How do you grip a helical surface where the greasy side chains lie scattered among charged ones? Leucine, methionine and alanine offer nonpolar contact, but the lysines and glutamates around them are costly to strip of water. That was the problem posed by our target, a coiled coil domain-containing protein from the Cyanobacteriota/Melainabacteria group.

Here is the target: MECSKSDYEGNMECKLRELGAKIDEMTSKAGELSAKAGEAKEQAACKLKELNEKREAAGKKFNEMKDASGEAWTEFRGGMDKAFDELKAAMEELRLGSERAAEKLSH

And here is the starting design, a helical minibinder of 92 residues: NDDKELLRELFVNAVFAEGFAGPETAKRLKSLIKILRKALEAAESSGSSSSSSASGIGGLSKSDKRELKSLLKDNARAIRDQMDDLDSSPNQ

Co-folded model of the target and the binder:
């Protein structure tokens, strides 16, 4: 069974939109922090900005792949895979932060 | 010092979880975040740590700590699930 270009585009576009909505919500919540929590607010904003930049880069590469045809598909697929790996690495940082915070509450 | 960094870490990750999670989880996190915010703001305003309560974390009760830990672990799992959804490999 072969994955079509159209199937790939539809599935990934939905997943990127879902992630974007979650990033927007996290950004909104971080923006509600008071100035008295300044360093924590800056840390949150920096992390979310980095995550959103990687999501936007992955979206840009995805859009470039949508215009690809024939032989170029494989080469654009490679570039998109790299961009998505970078996005997932940024998400892994977020995941590990949540895990480490949870583990510090064990004692 | 270490207590302030712990409060920051808990606060930031709880806020991320509030935004990442659905409405029911966000609702549960909201009161916990308020407690953490007040503790962090007090620690940053005074310039001195509340080291006399070194075993305490931001005034959280035992049940609050347990709930926060559970919510943060749930959030980590949800993030991993989202990462898996971004798999660029073909899906049959």

Every structure and every effect on binding here came from computation, and none from experiment. A script chose the mutations, always in the binder, and each variant was compared with the baseline, the best design up to then. Mutations came in groups, so each verdict belonged to the group.

E9L+L68Q+L72I was predicted to weaken binding greatly. Binder Glu9 had formed a salt bridge with target Lys104, while the two leucines had covered target Ala101, Ala102 and Leu105. The variant could not be placed reliably, so I could only suspect the lost charge pair or a poorer fit over that nonpolar patch.

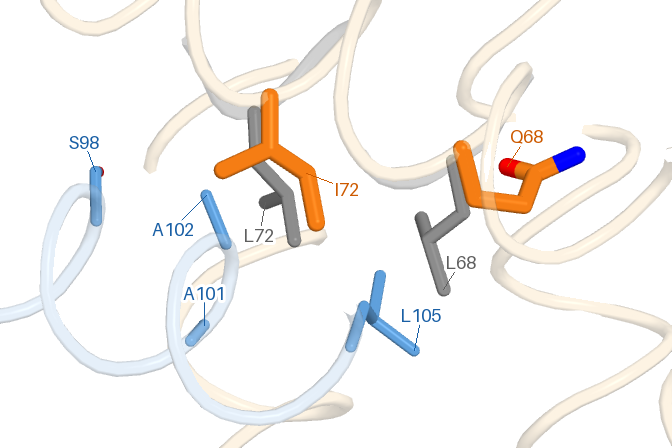
L72I and L68Q near target Ser98, Ala101, Ala102 and Leu105, with old side chains gray, new ones orange and target residues blue. Throughout, dashed lines are the polar contacts of just the one model drawn; only those that persist from model to model count as bonds in the text.

The way I read the prediction, R8N+E9K+E41K+S88K was a non-event for binding. Salt bridges to target Glu39 and Lys104 vanished, and the new lysines found no lasting partners. Binder Asn8, though, hydrogen-bonded to target Gln43 and the backbone of Glu39 and Ala40. Apparently neither salt bridge was indispensable.

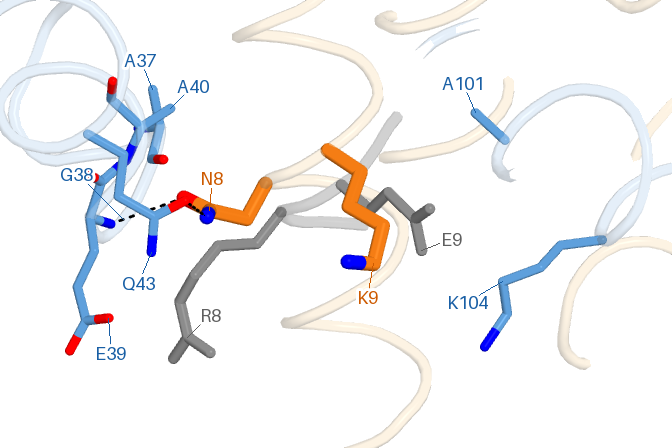
R8N and E9K near target Glu39, Ala40, Gln43 and Lys104.

For L40V+A76G+L86I+N91M, the computed call was worse. In the binder's third helix, Leu86 had reached target Lys15, Leu16, Phe84 and Met91; isoleucine kept only Phe84. New contacts from binder Met91 to target Met80 and Phe84 evidently did not compensate, and glycine may also have loosened the helix.

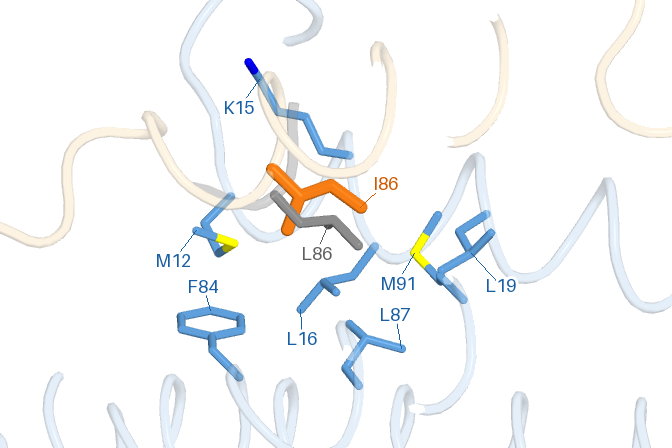
L86I near target Lys15, Leu16, Phe84 and Met91.

The binder was next altered by L10E+N13Q+E41Q, and its predicted grip loosened sharply. No dependable pose emerged. Binder Asn13 had hydrogen-bonded to the backbone of target Gly97 and Ser98, and Glu41 to target Ser34. My suspicion fell on position 10, where a charge replaced a leucine resting against target Ala101 and Leu105.

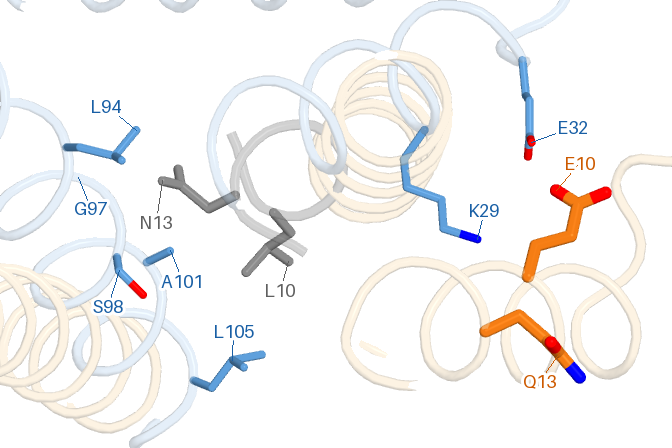
N13Q and L10E, laid onto the earlier pose, near target Gly97, Ser98, Ala101 and Leu105.

Relative to the baseline, L10M+V15L+F20D made the modelled interaction much weaker. Binder Met10 kept the old contacts and Leu15 added target Met26. Binder Asp20 traded the ring's contacts with target Lys22 and Met26 for a salt bridge to Lys22, while the bridge to target Lys104 disappeared. These changes did not readily explain so large a drop.

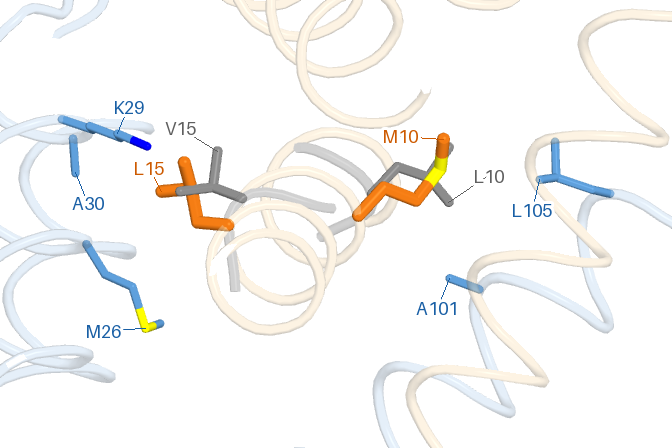
V15L and L10M near target Met26, Lys29, Ala101 and Leu105, with the old binder laid onto the new pose.

E9W+I79Q+M83Y+S88N severely weakened predicted binding and left the pose uncertain. Binder Ile79 and Met83 had shared target Met91 and lain against Leu94 and the stems of neighbouring charged residues. A polar amide and a rigid ring may have suited that strip poorly.

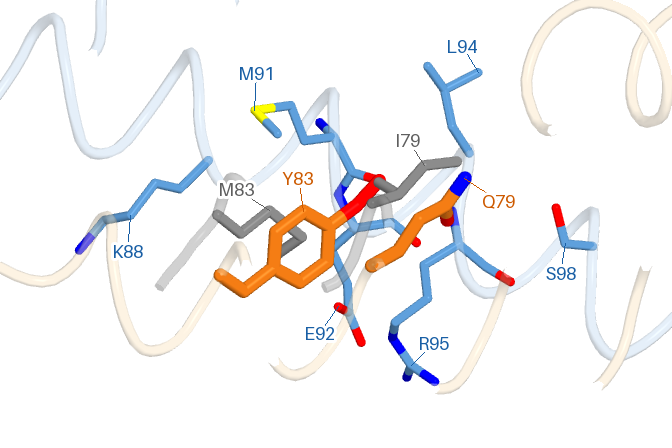
I79Q and M83Y near target Lys88, Met91, Glu92, Leu94 and Arg95.

As I saw it, N13T+E41D+M83R+L86E was a heavy predicted loss, again without a trustworthy pose. Binder Met83 and Leu86 had both covered target Met91, and Leu86 also Phe84. Charges there would plausibly resist burial, though shortening binder residues 13 and 41 could also have cost hydrogen bonds.

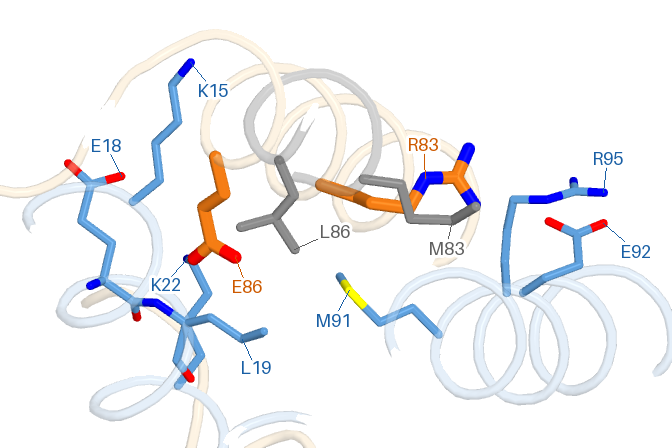
L86E and M83R, laid onto the earlier pose, near target Lys15, Leu19, Met91 and Glu92.

For F11L+K30R+M83L, the computed call was better. Binder Leu83 retained methionine's contacts with target Lys88, Met91 and Glu92, perhaps at a smaller cost in flexibility. Binder Leu11 kept target Leu33 but gave up Ala40, and Arg30 sat near the like charge of target Lys29. The contacts offered no clear reason for the gain. All three mutations entered the baseline.

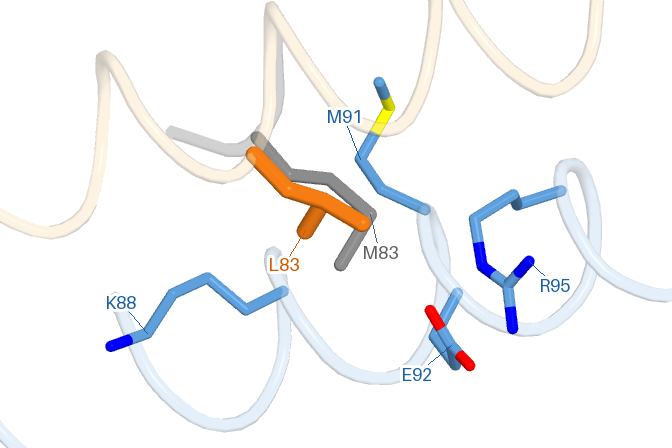
M83L near target Lys88, Met91, Glu92 and Arg95.

With R8S+E41K+L72S+I79L, the binder's predicted grip became far looser, and its position could not be settled. Binder Arg8 and Glu41 had been replaced harmlessly before. That pointed toward Ser72, too small to cover target Ala101 and Ala102, or Leu79, differently branched against target Met91 and Leu94.

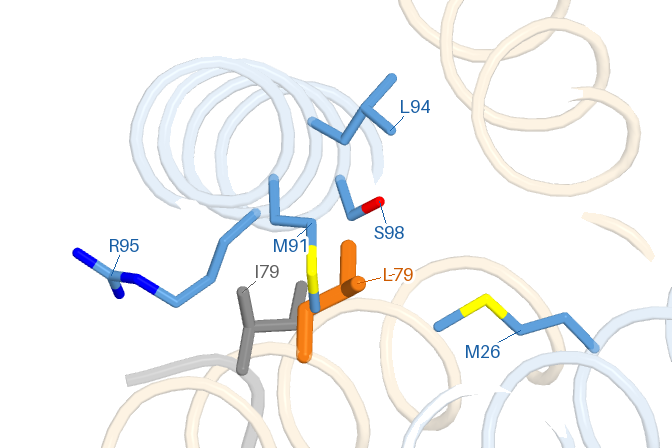
I79L near target Met91, Leu94 and Arg95.

Against the baseline, N13Y+V15Q+K73A left the modelled interaction about as strong. Binder Tyr13 lost a hydrogen bond to the backbone of target Ser98 but stretched to Lys47 and Leu94. Binder Gln15 bonded to the backbone of target Lys29, while Ala73 surrendered a salt bridge to target Glu99. Gains and losses seemed to cancel.

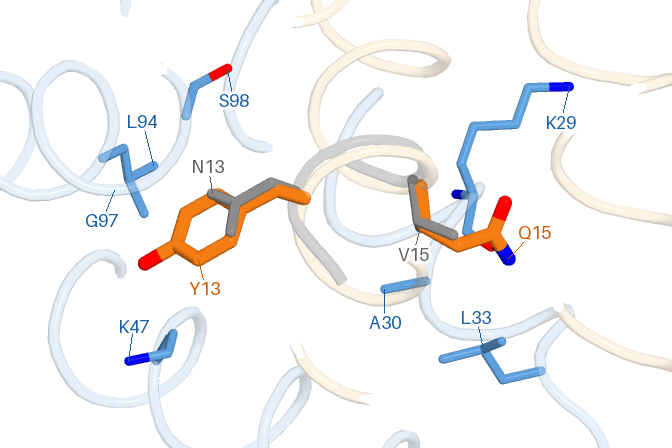
N13Y and V15Q near target Lys29, Leu33, Lys47, Leu94 and Ser98.

K65A+I79E+R80M+L86Q was computed to weaken binding drastically. Binder Glu79 only grazed target Met91, Leu94 and Arg95, where isoleucine had sat snugly, and Ala65 withdrew from target Leu105. Binder Met80 removed a like-charge pairing with target Arg95, and Gln86 reached target Lys15, but the lost nonpolar contact probably mattered more.

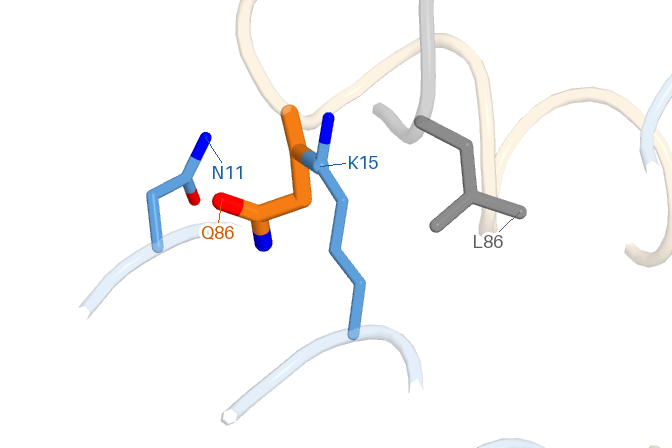
L86Q near target Asn11 and Lys15, with the old binder laid onto the new pose.

To my eye, R8I+E18Q+G19A+R37E was a predicted gain. Binder Ile8 stayed against target Glu39, Ala40 and Gln43, while binder Lys4 took over the salt bridge to Glu39. Binder Gln18 still touched target Lys29, without the charge pair. Where glycine had made little contact, binder Ala19, a better helix former, met target Glu25 and made a backbone hydrogen bond with Lys22. Binder Glu37 kept target Leu33 and added a bond to the backbone of Ser34. All four were carried forward.

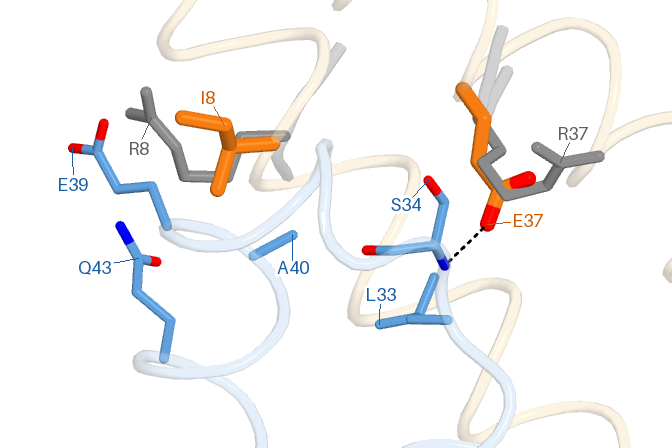
R8I and R37E near target Leu33, Ser34, Glu39, Ala40 and Gln43.

For F16L+K69M+A76Y+L83A, the computed call was much worse. Binder Phe16 had spanned target Met26, Ala44, Lys47, Leu48 and Leu94; leucine reached only Met26 and Leu48. Binder Ala83 kept only target Met91, and Met69 lost a hydrogen bond to target Ser106. Tyr76 added target Arg95, apparently too little to offset the shrinkage.

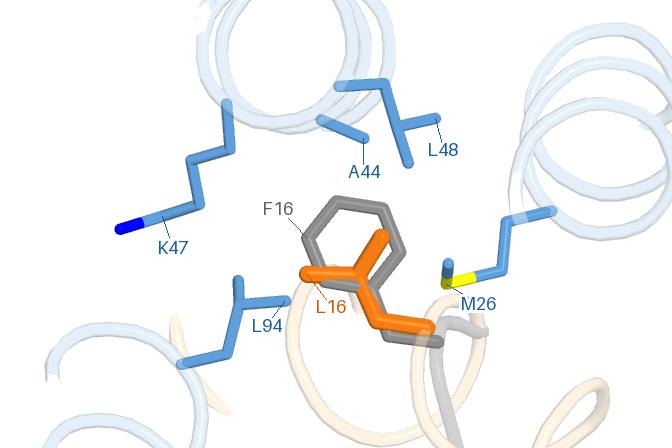
F16L near target Met26, Ala44, Lys47, Leu48 and Leu94.

The binder then received N13Q+A19I+F20E+K69T, and its predicted grip stayed much as it was. Binder Gln13 preserved the bond to the backbone of target Ser98, so glutamine alone was unlikely to explain the earlier collapse. Binder Glu20 traded ring contacts for a salt bridge with target Lys22, and Thr69 lost target Leu105 and Ser106. Ile19 may have compensated by covering target Met26.

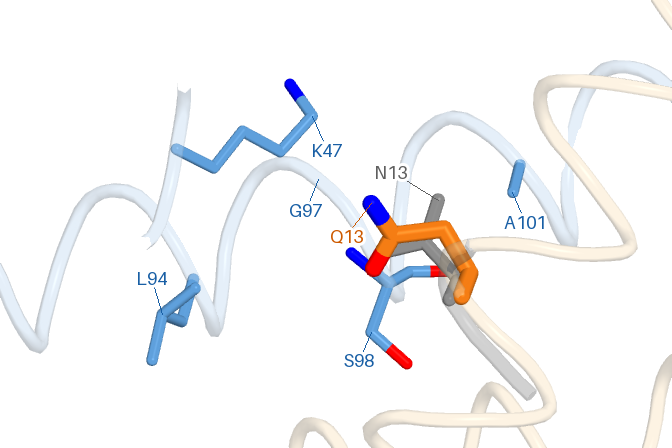
N13Q near target Gly97, Ser98 and Ala101.

Compared with the baseline, A19L+E44V+L72Q+N75D made the modelled interaction far weaker. Binder Leu19 reached target Lys22, Ile23 and Met26, possibly displacing binder Phe20, which lost Lys22 and Met26. Binder Gln72 and Asp75 both hydrogen-bonded to target Ser98, but Gln72 put a polar group over target Ala101 and Ala102. Binder Val44 found no partner.

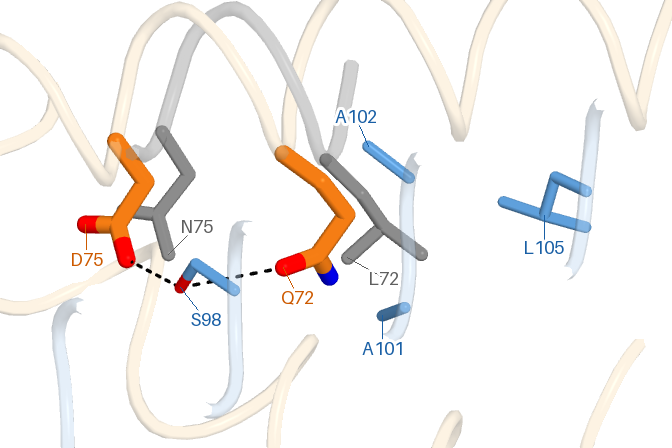
L72Q and N75D near target Ser98, Ala101 and Ala102.

F16I+E37R+L72Q+L83I weakened predicted binding. In the central pocket, binder Ile16 held only target Met26 and Leu94, and Arg37 lost the bond to target Ser34. Binder Ile83 kept leucine's partners, while Gln72 again lay over the target's alanines, so several causes were plausible.

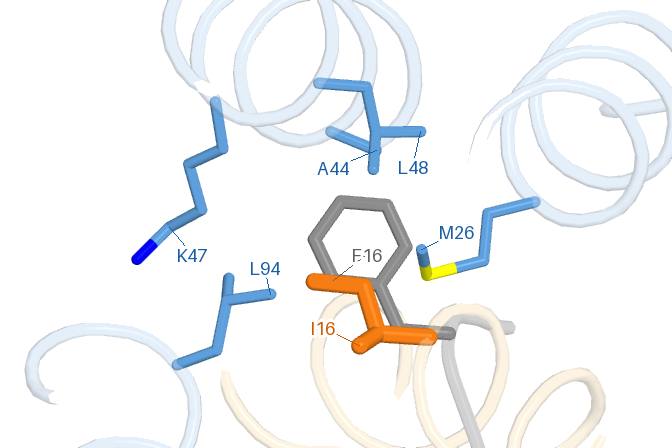
F16I near target Met26, Ala44, Lys47, Leu48 and Leu94.

I read A19G+E37R+L83M as a predicted loss. Each mutation restored a starting residue. Binder Gly19 and Arg37 merely brushed the target, losing the hydrogen bonds to its Lys22 and Ser34, while Met83 kept the same partners. This suggested that at least one of these three positions had contributed to the earlier gains.

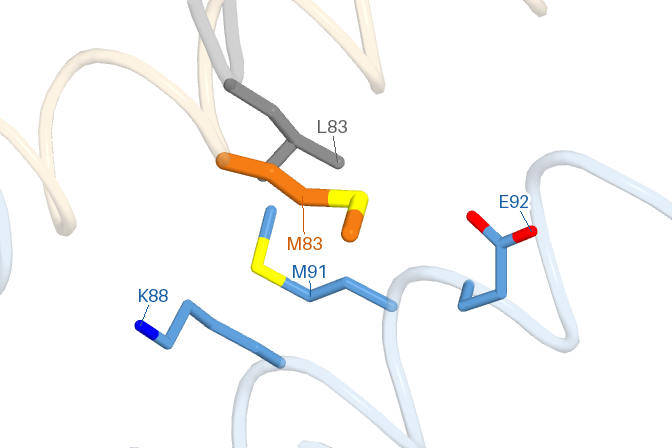
L83M near target Lys88, Met91 and Glu92.

For E9L+K65H+A76L, the computed call was far worse. Binder Leu9 lost target Lys104, although lysine at this position had done so harmlessly. Binder His65 added a bond to the backbone of target Leu105, and Leu76 reached target Ser98. Nearby binder residues lost target Ala102, Arg95 and Lys88, so the bulkier Leu76 may have nudged the third helix.

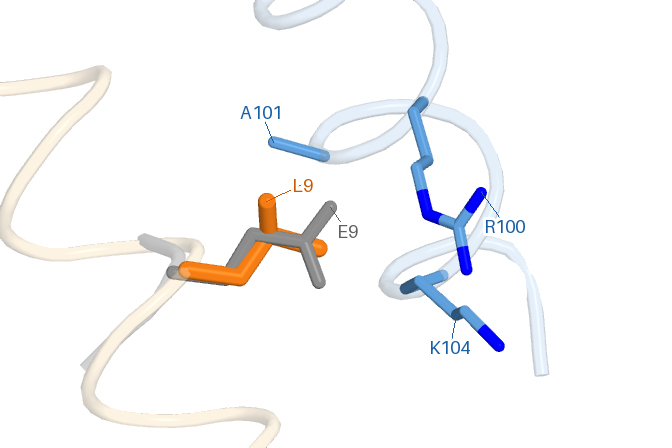
E9L near target Arg100, Ala101 and Lys104.

Changing the binder by F16M+F20Y+E37K kept its predicted grip about the same. Binder Met16 still bridged target Met26, Leu48 and Leu94, which neither leucine nor isoleucine had managed. Binder Tyr20 kept only target Lys22, and Lys37 lost the bond to target Ser34. Binder Ile79 and Gln82 gained target Met91 and Leu19, respectively, perhaps making up the difference.

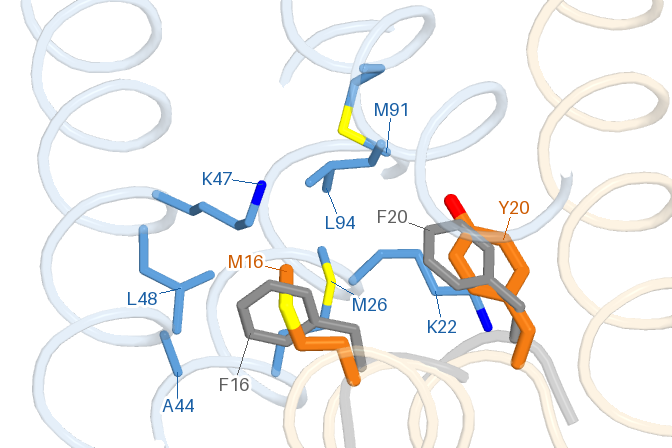
F16M and F20Y near target Lys22, Met26, Leu48, Met91 and Leu94.

The best design therefore carried R8I+F11L+E18Q+G19A+K30R+R37E+M83L. It was predicted to bind better than the start, with a confidently modelled interface.

Its sequence was: NDDKELLIELLVNAVFAQAFAGPETAKRLRSLIKILEKALEAAESSGSSSSSSASGIGGLSKSDKRELKSLLKDNARAIRDQLDDLDSSPNQ

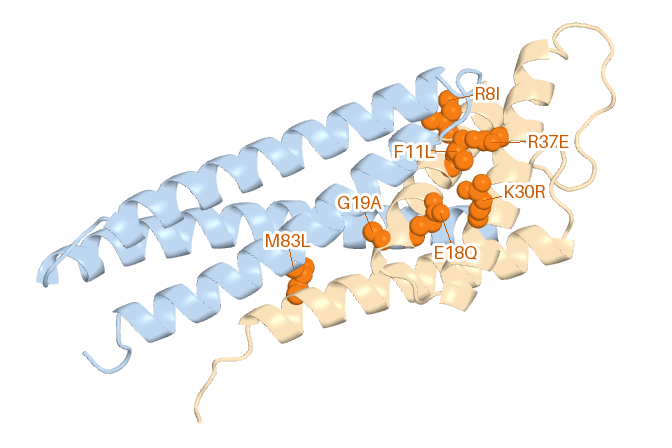
The final complex, with the target pale blue, the binder pale orange and the side chains that differ from the start as orange spheres.

So what did this target want? With no mutation tested alone, I can offer only what the predictions favored. The binder's first and third helices carried most of the interface. Position 16 needed a nonpolar side chain long enough to bridge target Met26, Leu48 and Leu94, either phenylalanine or methionine. Binder Leu10, Leu68 and Leu72 suited the patch of target Ala101, Ala102 and Leu105, while Ile79, Leu83 and Leu86 suited the strip from target Phe84 to Arg95.

Around that core, the predictions favored binder Ile8, Leu11, Ala19 and Glu37 as parts of improved combinations, and tolerated several side chains at positions 13 and 20. Individual salt bridges were often expendable. The changes to avoid, on this evidence, were polar or undersized replacements at the nonpolar anchors, and extra bulk at binder position 76.